User: The target is a Tox-ART-HYD1 domain-containing protein from Streptosporangiales.

Target sequence: MPARLWHYTDEQGQRSILESRCLLPSLKDGNPKDARYGDGQYLSDVHPGTMSAAQLARCFVRVPWLSSRFTHYIEVDVTGLELVLCRRHVILVPGREPLALEGRIVCWGVNEWLGT

Starting nanobody: QVQLVESGGGSVQAGGSLRLSCAASGYTDILEYMGWFRQAPGKEREGVAALNLGSGSTYYADSVKGRFTVSLDNAKNTVYLQMNSLKPEDTALYYCAATEKPRPGGSPMPPNIYWGQGTQVTVSA

Predicted complex (target, then binder):
Amino acid sequence: MPARLWHYTDEQGQRSILESRCLLPSLKDGNPKDARYGDGQYLSDVHPGTMSAAQLARCFVRVPWLSSRFTHYIEVDVTGLELVLCRRHVILVPGREPLALEGRIVCWGVNEWLGT
Amino acid sequence: QVQLVESGGGSVQAGGSLRLSCAASGYTDILEYMGWFRQAPGKEREGVAALNLGSGSTYYADSVKGRFTVSLDNAKNTVYLQMNSLKPEDTALYYCAATEKPRPGGSPMPPNIYWGQGTQVTVSA
Repeated sequence: MPARLWHYTDEQGQRSILESRCLLPSLKDGNPKDARYGDGQYLSDVHPGTMSAAQLARCFVRVPWLSSRFTHYIEVDVTGLELVLCRRHVILVPGREPLALEGRIVCWGVNEWLGT
Repeated sequence: QVQLVESGGGSVQAGGSLRLSCAASGYTDILEYMGWFRQAPGKEREGVAALNLGSGSTYYADSVKGRFTVSLDNAKNTVYLQMNSLKPEDTALYYCAATEKPRPGGSPMPPNIYWGQGTQVTVSA
């Protein structure tokens, strides 16, 4: 079981999460074709700097023009959380409540892809 | 709520043109992108073209660059896909899609996306 996972977001999202110290869930109720793996917080095992924002958009949401949503990250200690592997690189913390991040934020930054 | 209504699909011979339309209604102020996906039988749905409603920036899949053009009629909240030089491999069910602006503090996965019903495009050799 991994101890660390990454939440990918944009600059505004990163700022808001760091300020509130919580991560809001994605909820199925808004659109029946969205949240296909269930309600909760979606995280990844992709290490920052190993995929570009465009690659992350293709990998995470299969919508290639949403690359601007995956420019920043927060590394989260997920010890003790229930994790559901939805598909390759997409992990769900199931639930309908905000996830408290006090004591779980390890580091954060810009996803600078240095591809070769 | 946002509703998307597509039109303009049909059959055409290779080399021909079609123009798809997608009209958005409802709370359209929350939308960031409107665009087009397509899905051929037995294949995964793929993104084709999209337009940022604020900036006008566009995206095109490599397979359609130079042949397809996405455009916006802002007064009608309608996005068009002009498809020129059509090939049999462009045959698919085409879906209009609209994505919401990201919510601060929330996950961008999965995105909030509104989908149209789909319109068939068939390109014969």

All structures and binding effects here are computed estimates that await experimental confirmation.

Numbering each chain sequentially, can you tell me whether p.Thr99Ile with p.Pro108Ser makes the nanobody a weaker binder?

Expert: It is predicted to be stronger, in fact, and becomes the baseline. Both substitutions lie in CDR3. Thr99 rests against target Leu66, whereas Ile99 also reaches Val63 and Trp65, a hydrophobic patch that plausibly suits isoleucine. Ser108 keeps proline's contact with target Phe70 but gives up Arg69, which binder Pro102 picks up. Neither substitution can be credited alone.

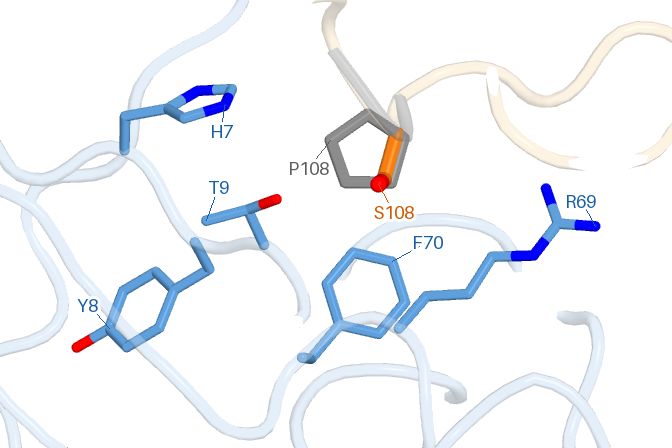
The p.Pro108Ser site, with the old side chain gray, the new one orange, and target residues including Arg69 and Phe70 blue. Each close-up shows one of several predicted models, with close polar atoms joined by dashes; a bond that most other predictions lack is treated as absent in the text.

User: What consequence does p.Ser108Asp with p.Pro111Ser have for binding?

Expert: Predicted binding becomes weaker, so the baseline stays. In CDR3, Asp108 only grazes target Phe70, where serine packs. Ser111 gains a hydrogen bond to target Arg69 but loses proline's contacts with Val61 and Leu66. The polar replacements may not make up for the lost hydrophobic packing.

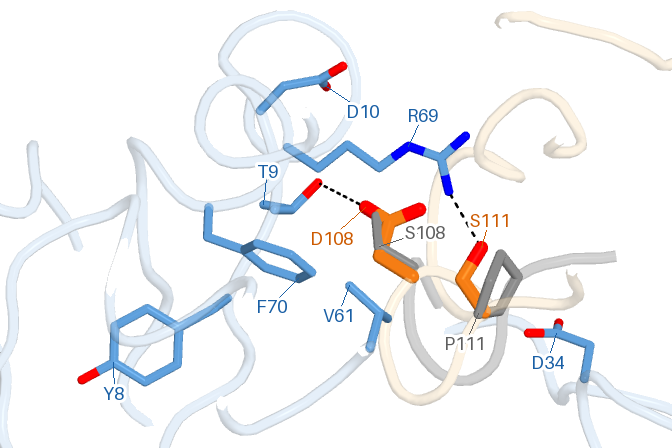
The p.Ser108Asp and p.Pro111Ser sites, with target Thr9, Val61, Arg69 and Phe70.

User: Where does the mutant with p.Gly105Leu and p.Gly106Ile land relative to the baseline?

Expert: Far below it in the predictions. In the baseline's CDR3, Gly105 forms a backbone hydrogen bond with target Leu24, while Gly106 skims His7, Leu23 and Leu24. The mutant has no reliable binding position, so contacts cannot explain the drop. Replacing neighboring glycines might restrict the loop's shape.

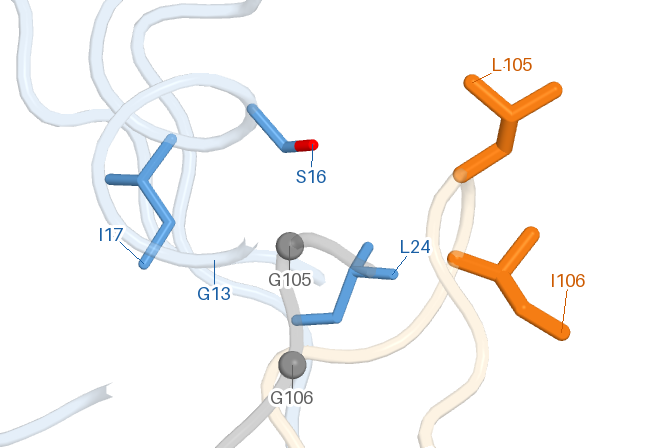
The p.Gly105Leu and p.Gly106Ile mutant laid onto the baseline's pose, with target Ser16, Ile17 and Leu24.

User: Combining p.Gly106Val and p.Pro111Val would impair recognition of the target. True?

Expert: Not true; recognition is predicted to improve, and this mutant becomes the baseline. Val106 packs against target Leu24, which glycine hardly reaches, and Val111 preserves proline's contacts with target Val61 and Leu66. Binder Ser107 and Ser108 gain hydrogen bonds to the target backbone at Tyr42 and Tyr8 respectively, although binder Met109 loses target Phe70. Together the valines may seat the loop better.

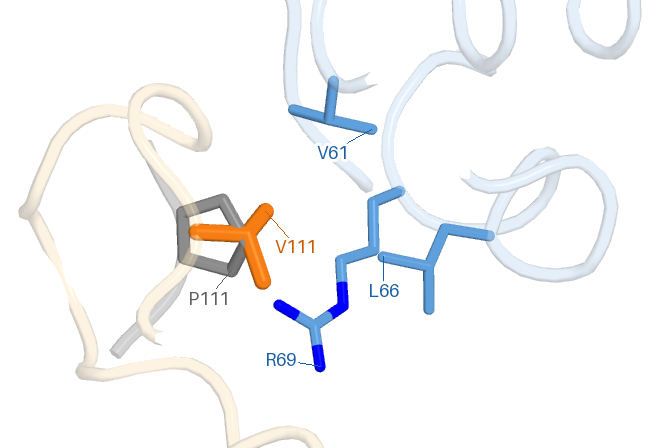
The p.Pro111Val site, with target Val61, Leu66 and Arg69.

User: Does p.Pro102Gly with p.Ser107Ala compromise binding relative to the baseline?

Expert: Yes, it compromises predicted binding. In CDR3, Gly102 loses most of proline's contact with target Arg69. Ala107 lacks the hydroxyl that bonds to the target's Tyr42 backbone, though its own backbone bonds with target Leu24, Ser26 and Tyr42. Binder Ser108 also loses target Tyr8 and Phe70, and binder Met109 loses its bond to target Ser26, suggesting a disturbance along the loop.

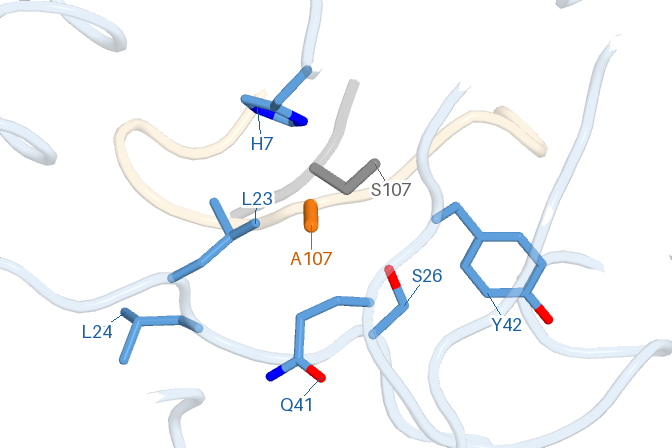
The p.Ser107Ala site, with target Leu24, Ser26 and Tyr42.

User: I wonder whether p.Gly105Trp makes this a weaker binder.

Expert: Yes, a weaker binder is predicted. Trp105 keeps glycine's backbone bond with target Leu24, packs against Ser16 and Leu24, and adds a hydrogen bond to the Ser16 backbone. These gains do not explain the result; fitting the large ring may carry a conformational cost.

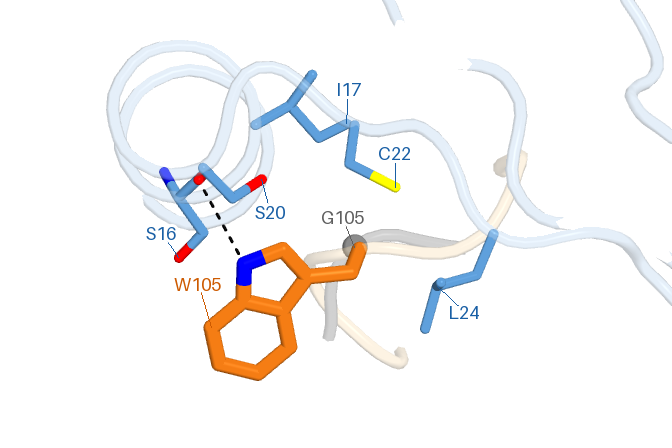
The p.Gly105Trp site, with target Ser16, Ile17 and Leu24.

User: What do p.Pro104Glu and p.Gly105Arg together do to binding?

Expert: Predicted binding is essentially unchanged, and the baseline stays. In CDR3, Pro104 only brushes target Leu24, whereas Glu104 touches and hydrogen-bonds to Ser16. Arg105 keeps the backbone bond and lies along target Ser16, Ile17, Ser20 and Leu24, while binder Ile99 loses target Trp65. Glycine is therefore replaceable at 105, at least in this pairing, but the added contacts bring no net benefit.

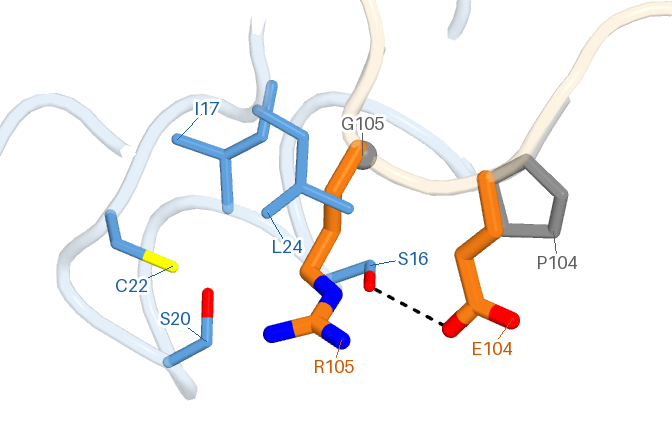
The p.Pro104Glu and p.Gly105Arg sites, with target Ser16, Ile17, Ser20 and Leu24.

User: Where does p.Tyr59Ile with p.Ile113Leu stand against the baseline?

Expert: Its predicted binding falls far below. In the baseline, Tyr59 in CDR2 lies against target Pro64 and Trp65, while Ile113 in CDR3 makes only glancing contact with target Lys33 and Val63. Lost aromatic packing is a plausible cause, but the mutant cannot be placed with confidence, and either substitution could contribute.

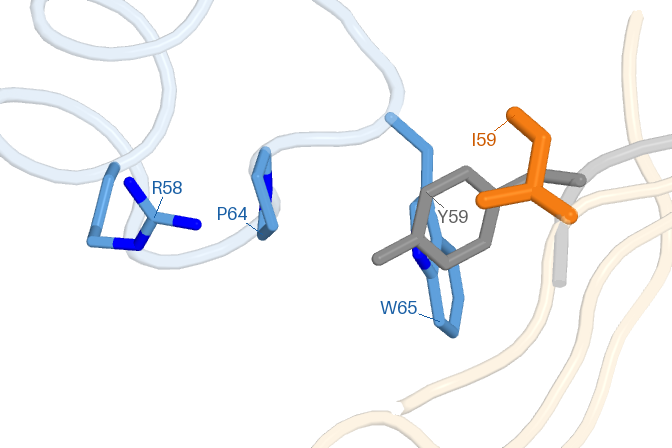
The p.Tyr59Ile site, with target Arg58, Pro64 and Trp65.

User: Pairing p.Gly105Trp with p.Ser107Met would impair recognition. True?

Expert: True, predicted recognition is severely impaired. No dependable pose shows what becomes of the hydrogen bonds from binder Gly105 and Ser107 to target Leu24 and Tyr42. Since p.Gly105Trp alone costs less, methionine appears to add harm, perhaps by crowding a spot suited to serine's small hydroxyl.

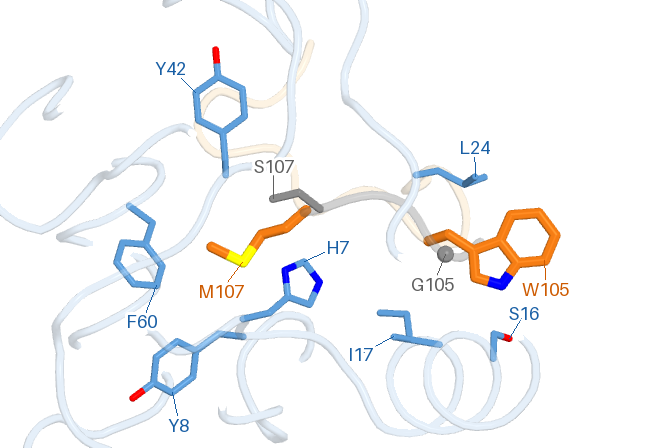
The p.Gly105Trp and p.Ser107Met sites, with target Ser16, Leu24 and Tyr42.

User: Does p.Ile99Phe with p.Asn112Thr compromise binding?

Expert: Yes, predicted binding suffers greatly. Phe99 retains isoleucine's contacts with target Val63 and Trp65 but loses Leu66. Thr112, also in CDR3, still touches target Asn31 but lacks asparagine's hydrogen bond to it. A poorly fitting ring, the missing bond or both could be responsible.

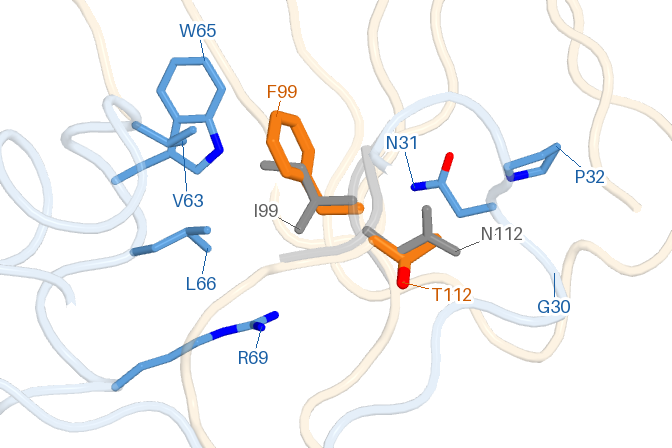
The p.Ile99Phe and p.Asn112Thr sites, with target Asn31, Val63, Trp65 and Leu66.

User: Might p.Ile99Val with p.Pro110Asp make a weaker binder?

Expert: Not weaker, just about equivalent in the predictions, so the baseline stays. The shorter Val99 keeps target Leu66 but loses Val63 and Trp65. In CDR3, Asp110 retains proline's packing with target Tyr42 and adds a hydrogen bond to Ser26 and a salt bridge with Lys28. Binder Met109 exchanges its bond to target Ser26 for contacts with His7, Tyr8 and Ser44, and binder Ser108 leaves target Phe70. The gains and losses may cancel.

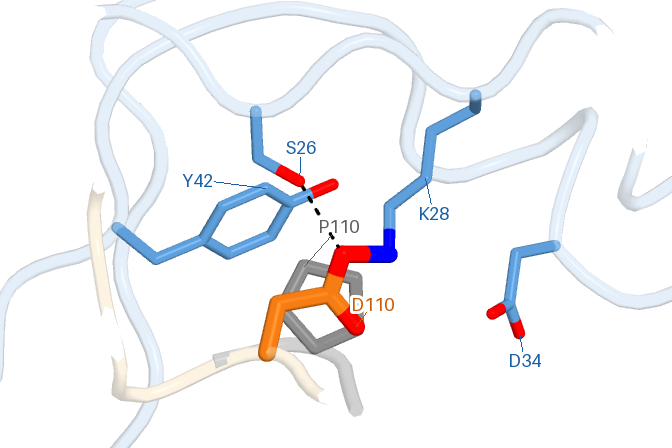
The p.Pro110Asp site, with target Ser26, Lys28 and Tyr42.

User: What is the consequence of p.Ala50His with p.Tyr59Arg?

Expert: Predicted binding becomes much weaker. In CDR2, His50 touches target Trp65 as alanine does, but Arg59 finds no lasting contact to replace tyrosine's packing against target Pro64 and Trp65. Binder Ile99, Ser108 and Met109 also lose contacts with target Val63, Phe70 and Ser26 respectively. Both mutants lacking Tyr59 fare badly, suggesting its ring matters, though neither isolates it.

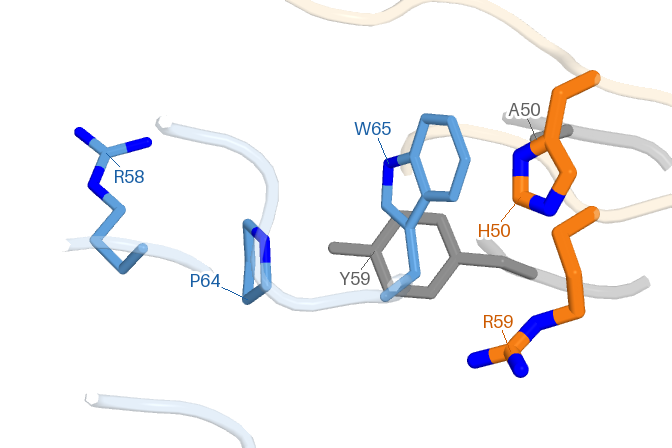
The p.Ala50His and p.Tyr59Arg sites, with target Arg58, Pro64 and Trp65.

User: Where does p.Ile99Thr with p.Ser108Pro land relative to the baseline?

Expert: On par in predicted binding, and the baseline keeps Ile99 and Ser108. Thr99 only skims the hydrophobic patch that isoleucine covers. Pro108 trades serine's hydrogen bond to target Tyr8 for broader packing across Tyr8, Thr9, Arg69 and Phe70. Binder Ser107 loses its bond to target Tyr42, and binder Met109 loses target Leu43. This mutant undoes the first pair of substitutions, so their advantage seems to depend on the rest of the loop.

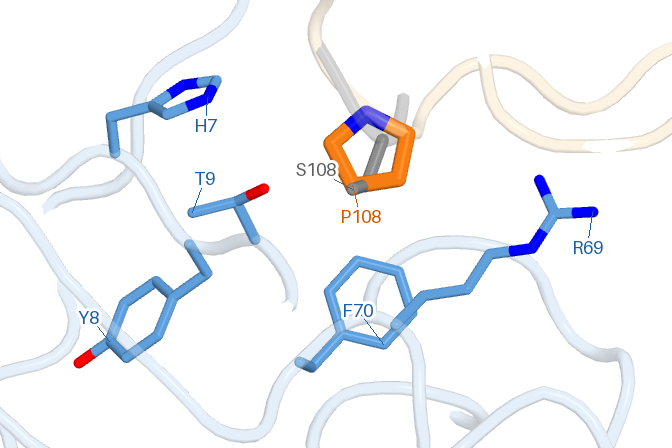
The p.Ser108Pro site, with target Tyr8, Thr9, Arg69 and Phe70.

User: The substitution p.Met109Ser would impair recognition. True?

Expert: True, recognition is expected to suffer. Met109 in CDR3 nestles among target Tyr42, Leu43, Phe60 and Val90, with its backbone bonded to Ser26. Serine retains only Tyr42, and binder Ser108 loses its bond to target Tyr8. A short polar side chain probably leaves this hydrophobic pocket unfilled.

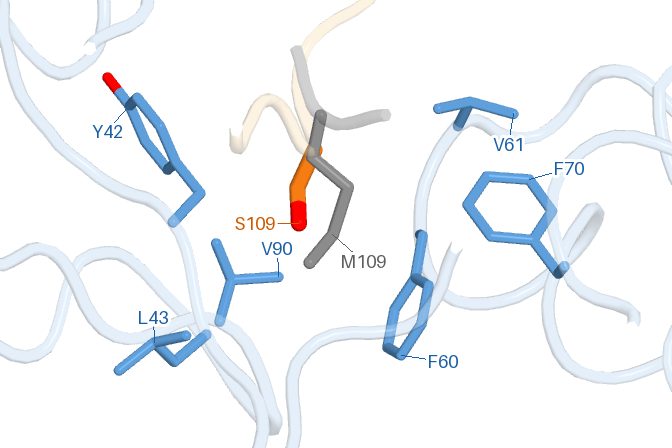
The p.Met109Ser site, with target Tyr42, Leu43, Phe60 and Val90.

User: Does p.Val106Tyr compromise binding relative to the baseline?

Expert: No, it is a large predicted improvement and becomes the baseline. Tyr106 rests against target Leu24, as valine does, while binder Ser108 and Met109 lose target Phe70 and Leu43 respectively. The broad ring may cover the leucine better, but the contacts alone do not explain so large a gain.

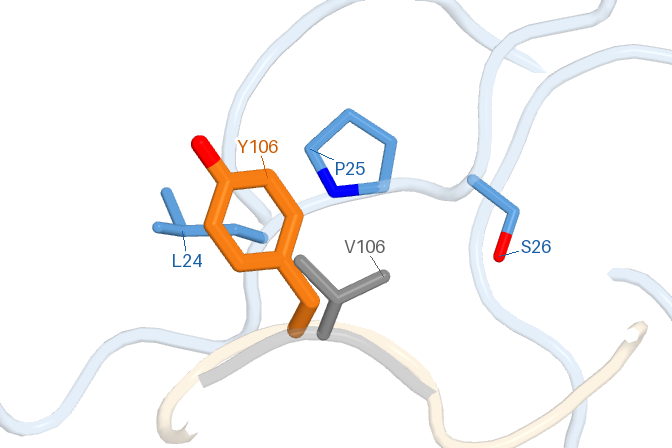
The p.Val106Tyr site, with target Leu24, Pro25 and Ser26.

User: Which design is best overall, and what does this target want from a binder?

Expert: The best carries p.Thr99Ile, p.Gly106Tyr, p.Pro108Ser and p.Pro111Val. It is predicted to bind far better than the starting nanobody, with a confidently modelled interface.

Final nanobody: QVQLVESGGGSVQAGGSLRLSCAASGYTDILEYMGWFRQAPGKEREGVAALNLGSGSTYYADSVKGRFTVSLDNAKNTVYLQMNSLKPEDTALYYCAAIEKPRPGYSSMPVNIYWGQGTQVTVSA

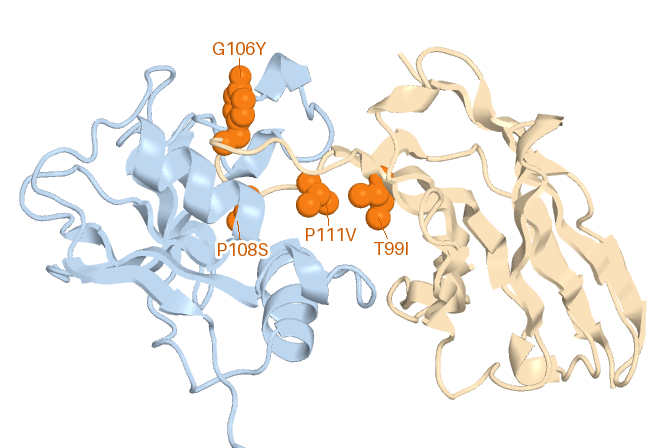
The final complex, with the target pale blue, the binder pale orange, and side chains that differ from the start as orange spheres.

The predictions favor a CDR3 that combines hydrophobic packing with hydrogen bonds to the target backbone. Single substitutions give the clearest support, for an aromatic Tyr106 against target Leu24 and a long, nonpolar Met109 among target Tyr42, Phe60 and Val90.

Paired substitutions suggest keeping a small hydroxyl at binder position 107, a compact nonpolar residue at 111, a hydrogen-bonding asparagine at 112, Pro102 against target Arg69, and Tyr59 against target Pro64 and Trp65. Binder positions 99, 108 and 110 appear more tolerant, accepting isoleucine, valine or threonine at 99, serine or proline at 108, and proline or aspartate at 110 in the combinations tried.

The predictions disfavor tryptophan at 105, serine at 109, Leu105 with Ile106, Asp108 with Ser111, and Phe99 with Thr112, as well as the mutants that replace Tyr59 or put bulk at 107. Extra contacts alone do not ensure better predicted binding.